Interviewer: The target is human putative prolyl-tRNA synthetase associated domain-containing protein 1, taken here as this sequence: MAGAELGAALEQRLGALAIHTEVVEHPEVFTVEEMMPHIQHLKGAHSKNLFLKDKKKKNYWLVTVLHDRQINLNELAKQLGVGSGNLRFADETAMLEKLKVGQGCATPLALFCDGGDVKFVLDSAFLEGGHEKVYFHPMTNAATMGLSPEDFLTFVKMTGHDPIILNFD

The starting design is a minibinder of 68 residues: MSEFIKKIFKNSDEFKEQKIKEEFKKMDKYLDDEELEDKLHELFINLPGVTPSKESIKEYIKELREEQ

Co-folded model of the target and the binder:
Amino acid sequence: MAGAELGAALEQRLGALAIHTEVVEHPEVFTVEEMMPHIQHLKGAHSKNLFLKDKKKKNYWLVTVLHDRQINLNELAKQLGVGSGNLRFADETAMLEKLKVGQGCATPLALFCDGGDVKFVLDSAFLEGGHEKVYFHPMTNAATMGLSPEDFLTFVKMTGHDPIILNFD
Amino acid sequence: MSEFIKKIFKNSDEFKEQKIKEEFKKMDKYLDDEELEDKLHELFINLPGVTPSKESIKEYIKELREEQ
């Protein structure tokens, strides 16, 4: 399966960087309500992930925030220098092309698949909240992977992405 | 109903679904399809931890219009 191959590729990348991870497997989940019973005991920061595009410049954005954040797309566009009304959700086809994951599986761990077309935005709470672990889907919505914030940043930078850190408080 | 959105509301708060439908009725009167898609997406991203695809939102709009 393509998902299993991508998961193995992710693990190889993390292993090459000597990054320690914790992985919890669970049934395939498509909603927060399905996911939380399996992962709510995991102490740390849990995420939601938005795959967006700039209507005019054909730029893609992956935006990772705490799972319970309230997001205003027009305010986010202003912070990112995108014209009012031009920041919108990208098609699933685009997400599959750039990040190799589909609906329900959006994750910053997929950035190793991007050849430079996706800009990454990270909620500062993942770095400044005192969390020992941050949690993301590891190329599948049938698992949740935890790693330290420092190791997560190392991984993201090694994929060729410099995260834009924003405060969503 | 899109399979993904149906799963969003499975065993979920029916109050949240009803509020989205109420907002849909108001917006459908005045917004074009592109604006409507964007606004519905914004409502869904602010539910805890869930972000449906653009394609799921389009399918949901079609189903809501058929219910009306």

What does the site look like?

Designer: One stretch of the target runs from F30, T31 and V32 to the acidic E33 and E34. Strands contribute K48, N49, L50, V65, R88 and F89, and loops add Q70, I71, D91 and Q103. Every structure and every effect on binding discussed here is computed, not measured. The starting design has no reliable predicted placement on the target.

Interviewer: The first candidate swaps K to I at position 7 and I to W at position 45. What happens?

Designer: It fares just as poorly as the start in the prediction. These swaps put a nonpolar side chain in the binder's first helix and a large ring in its third, but no dependable pose results, so there are no contacts to interpret. Neither is kept.

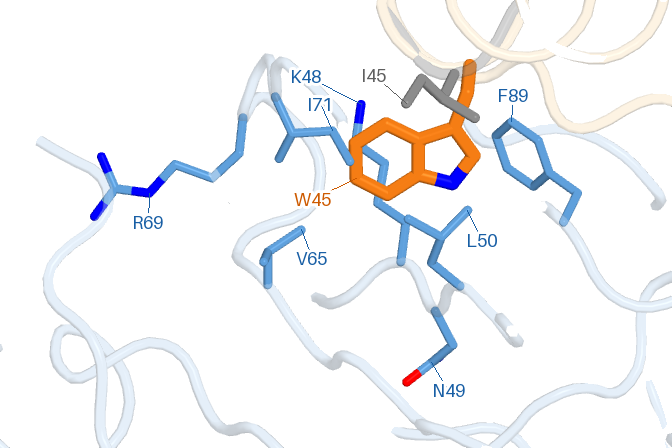
I to W at position 45, old side chain gray and new orange, with target residues including K48, L50, V65 and I71 in blue. Only one of the repeated predictions is pictured each time, with dashes for its possible hydrogen bonds; the discussion ignores those that don't recur across predictions.

Interviewer: What about E to S at position 42?

Designer: The prediction stays equally poor. Trading this third-helix acid for a small polar residue leaves the binder's placement uncertain, and the start stands.

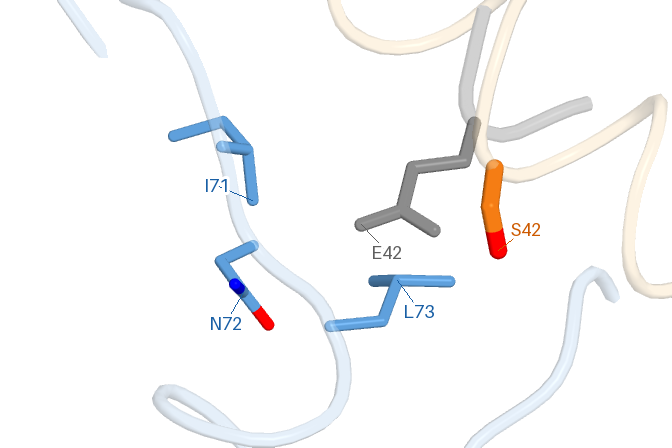
E to S at position 42, with target I71, N72 and L73.

Interviewer: And K to I at position 54?

Designer: It comes out about level with the start and is dropped. With either a charged or a nonpolar residue at this fourth-helix position, the pose is unresolved.

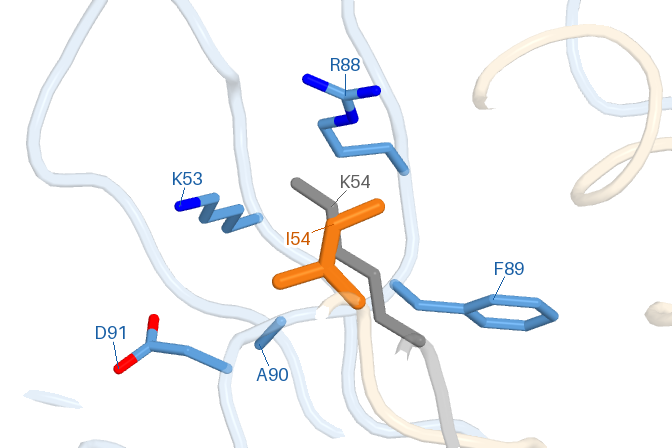
K to I at position 54, with target K53, R88, F89 and D91.

Interviewer: How does N to Q at position 46 do?

Designer: As poorly as the start. Glutamine extends the same amide a little farther from the third helix, and the model still cannot place the binder. Asparagine stays.

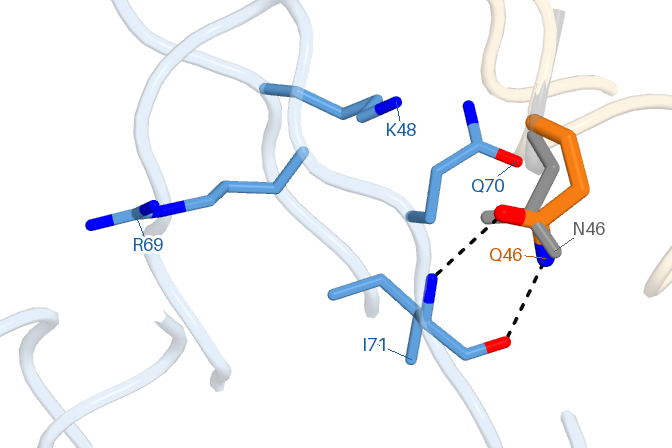
N to Q at position 46, with target K48, R69, Q70 and I71.

Interviewer: What does F to R at position 24 do?

Designer: It leaves the prediction just as weak. A charge replaces a ring in the second helix without producing a trustworthy pose, so the start remains the best design so far.

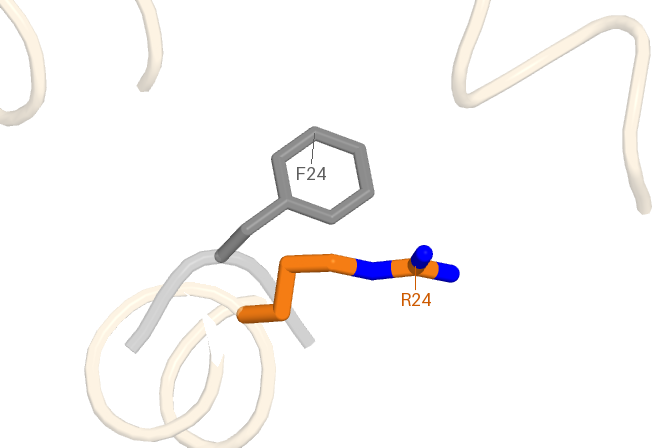
F to R at position 24, with no target residue near enough to show.

Interviewer: And I to F at position 45?

Designer: That comes out far ahead in the prediction and becomes the best design so far. The binder now has a defined pose. Its F45 nestles against target K48, N49, L50, V65 and I71, and its backbone hydrogen bonds to that lysine. A flat phenyl ring probably fits this largely nonpolar patch better than branched isoleucine. Tryptophan may be too large, though its accompanying swap clouds that comparison.

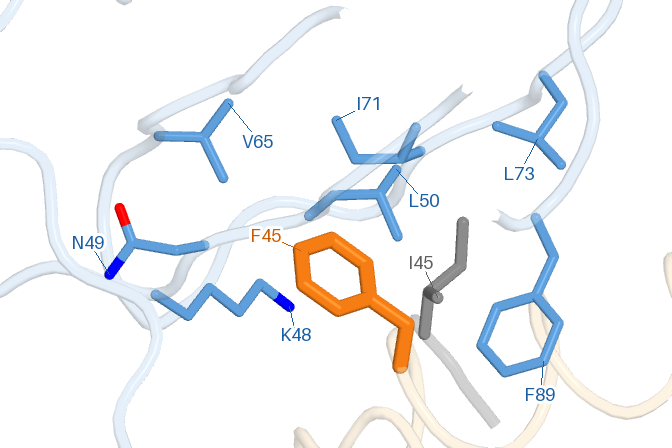
I to F at position 45, with target K48, N49, L50, V65 and I71.

Interviewer: With F45 in place, what comes of P to Y at position 52?

Designer: The candidate falls far behind in the prediction and is discarded. This loop proline only grazes target Q103, whereas tyrosine rests on target F89. Contacts form elsewhere, but binder D13 loses its backbone hydrogen bond to target E33, and binder P48 leaves target T31. Proline's rigidity may hold the loop in a useful shape.

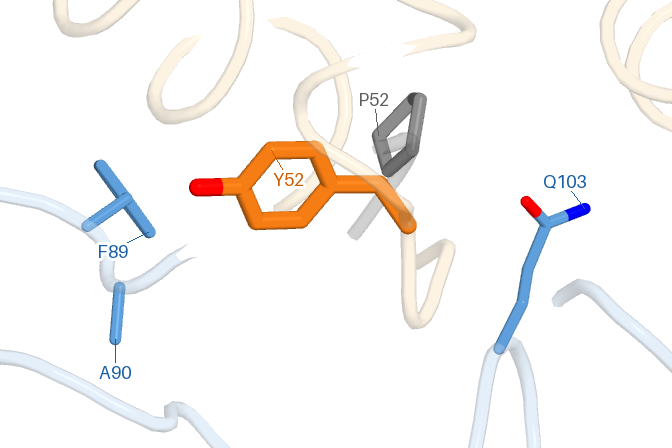
P to Y at position 52, with target F89, A90 and Q103.

Interviewer: What about H to L at position 41?

Designer: The two come out roughly even, so histidine stays. Either side chain leans from the third helix onto target F89, suggesting that this contact does not need histidine's polar ring. Around target E33, binder N11 gains a hydrogen bond while binder S12 and D13 lose theirs.

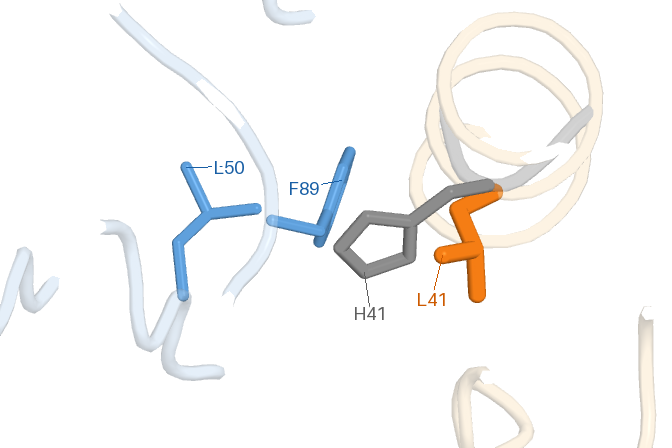
H to L at position 41, with target L50 and F89.

Interviewer: How about F to S at position 4 together with K to P at position 7?

Designer: The pair comes out behind in the prediction, and neither is kept. Binder F4 and K7 both lie against target F30, with F4 also reaching target Q103. Their replacements make no lasting contact. Serine has little nonpolar surface and proline can disrupt a helix, so either or both could be responsible.

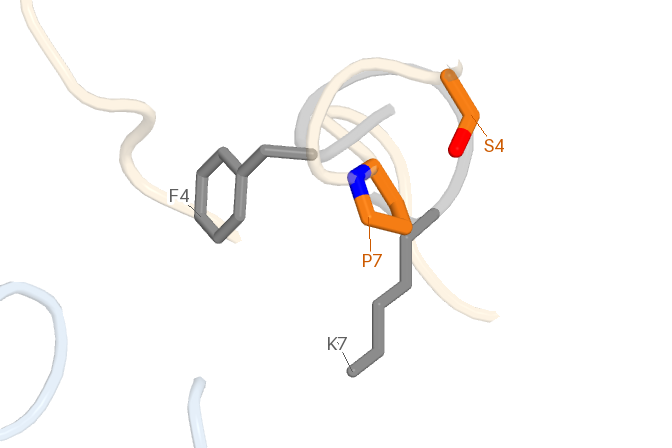
F to S at position 4 and K to P at position 7, with the old binder overlaid on the new pose and no target residue close enough to draw.

Interviewer: And P to W at position 52?

Designer: It lands far behind the best design so far, so proline remains. Tryptophan finds no steady partner where proline brushes target Q103, and binder D13 and K16 lose their links to target E33. Since tyrosine touches the target and also does badly, the likely problem is the loss of proline or the added bulk.

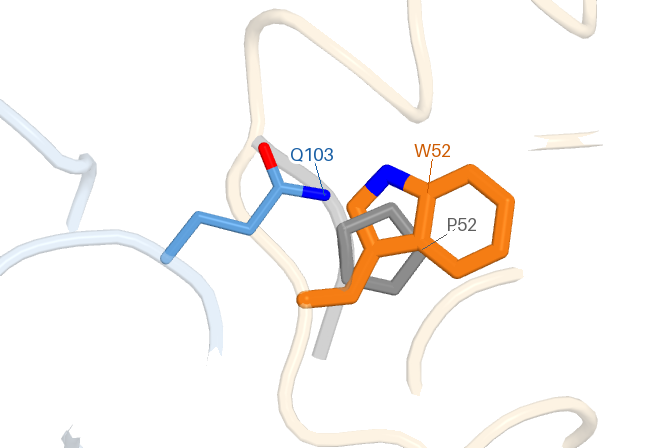
P to W at position 52, with target Q103.

Interviewer: What happens with H to Y at position 41 plus V to Y at position 50?

Designer: The prediction hardly moves, and both swaps are set aside. Binder Y41 keeps the contact with target F89 and adds L50. In the loop, binder Y50 covers target F30 and T31 as valine does, and hydrogen bonds to target Q103. However, binder F4 loses target Q103 and binder K7 loses target F30, so gains and losses may cancel.

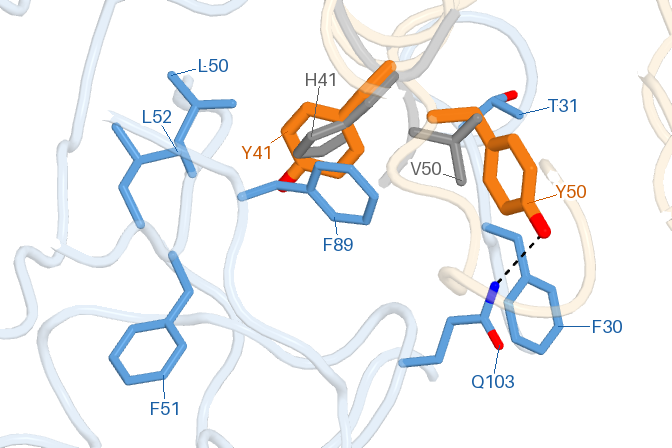
V to Y at position 50 and H to Y at position 41, with target F30, T31, L50, F89 and Q103.

Interviewer: What about P to L at position 48?

Designer: This candidate comes out ahead in the prediction, so L48 joins F45 in the best design so far. At the end of the third helix, proline touches target T31 and has backbone hydrogen bonds with target V32 and E33. Leucine retains only the V32 bond here. Elsewhere, binder N11 gains a hydrogen bond to target E34, and binder E42 meets target F89, while other contacts lapse. A less constrained backbone might let the binder settle differently, but the local contacts don't explain the gain.

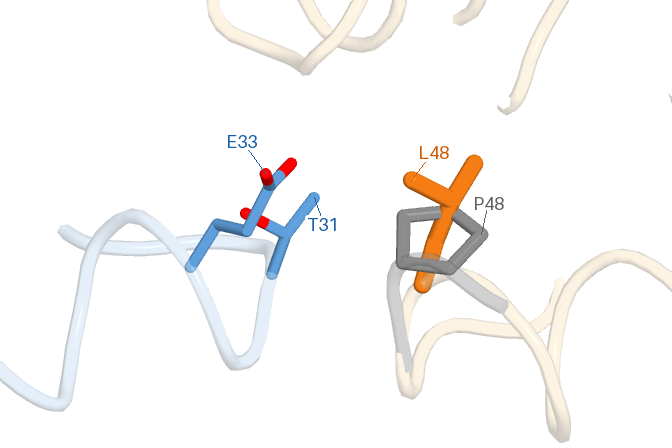
P to L at position 48, with target T31 and E33.

Interviewer: And H to M at position 41 with K to R at position 54?

Designer: Together they move ahead in the prediction, and both are carried forward. Methionine sits against target F89 as histidine does. Binder K54 touches target D91 but lies near the like charge of target K53. Arginine instead forms a salt bridge with that aspartate and a hydrogen bond to the backbone of target F89, which binder D38 now engages too. Arginine's broad charged tip plausibly suits these partners, but neither swap appears alone, so the credit cannot be divided.

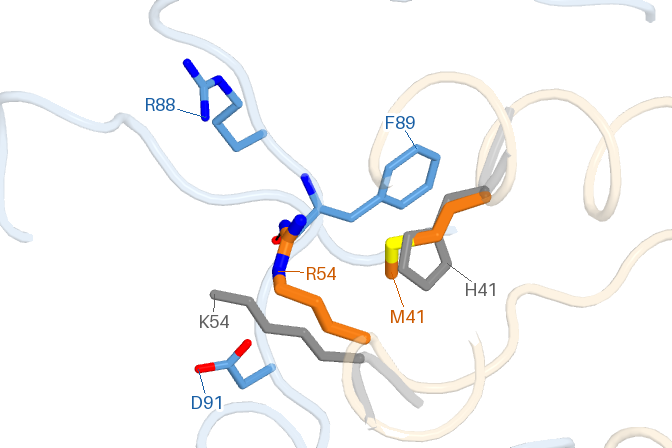
K to R at position 54 and H to M at position 41, with target R88, F89 and D91.

Interviewer: How does K to Y at position 16 fare?

Designer: It roughly ties with the best design so far, and lysine is retained. The salt bridge from this second-helix lysine to target E33 gives way to a glancing touch, and binder R54 loses its bridge to target D91. A new bridge from binder E34 to target K55 may compensate.

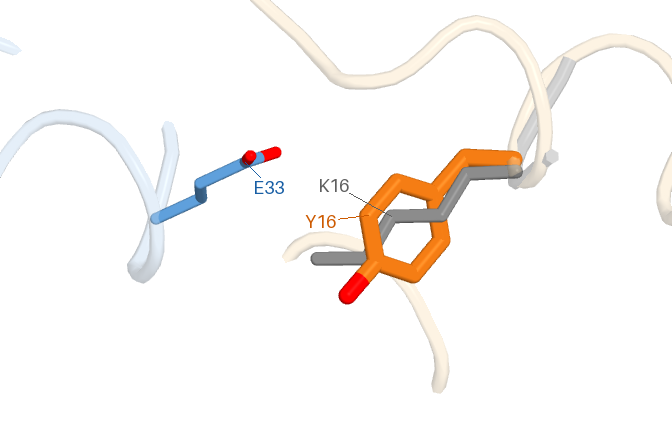
K to Y at position 16, with target E33.

Interviewer: What about S to K at position 12?

Designer: The prediction puts it behind, so serine stays. Serine in this loop only skims target E33, and lysine makes no persistent contact despite its complementary charge. Binder N11 stops packing against target E34, and binder D13 loses its backbone bond to target E33. The longer side chain may unsettle the loop.

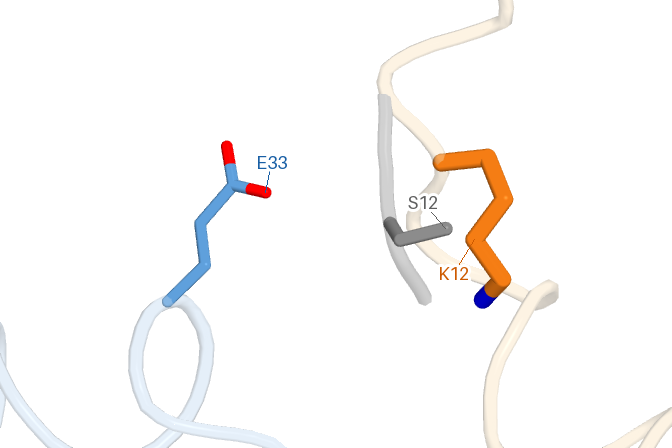
S to K at position 12, with target E33.

Interviewer: And F to Q at position 45?

Designer: It comes out behind in the prediction and is not kept. Glutamine preserves the backbone bond to target K48 and touches target L50 and F89, but loses the ring's packing against target K48, N49, V65 and I71. That suggests the nonpolar ring matters beyond the backbone bond.

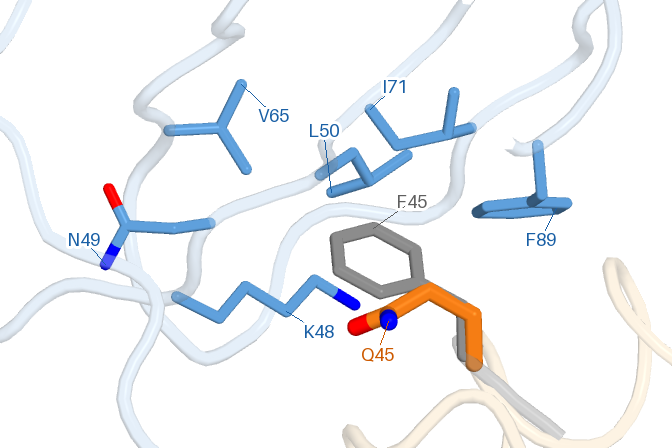
F to Q at position 45, with target K48, N49, L50, V65, I71 and F89.

Interviewer: Which design is best overall?

Designer: The one combining I to F at position 45, P to L at position 48, H to M at position 41 and K to R at position 54. It comes out far ahead of the start, with a confidently predicted interface. Its sequence is: MSEFIKKIFKNSDEFKEQKIKEEFKKMDKYLDDEELEDKLMELFFNLLGVTPSRESIKEYIKELREEQ

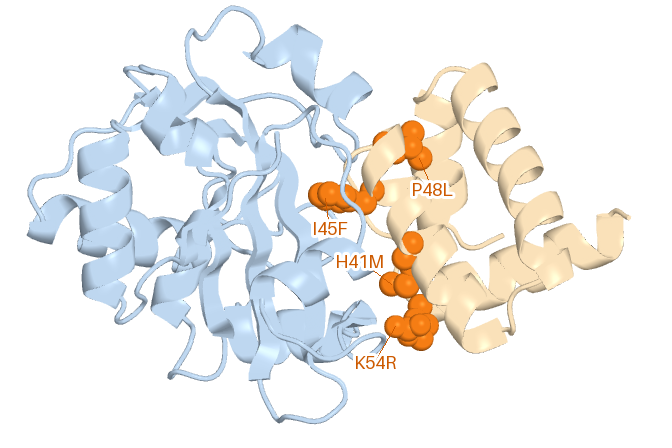
The whole final complex, with the target pale blue, the binder pale orange and side chains that differ from the start as orange spheres.

Interviewer: So what does this target want from a binder?

Designer: Above all, the predictions favor phenylalanine at binder position 45, against target L50, V65 and I71. They prefer leucine to proline at position 48, where the backbone pairs with target V32. They also favor methionine at 41 together with arginine at 54, facing target F89 and D91, although position 41 tolerates other side chains that can cover that ring.

On the other flank, the favored design keeps binder F4 and K7 against target F30, and polar contacts from binder N11 and the D13 backbone to target E34 and E33. The salt bridge from binder K16 appears dispensable.

The predictions argue against glutamine at binder position 45, lysine at 12, serine at 4 combined with proline at 7, and especially a bulky aromatic in place of P52, even though that proline hardly meets the target.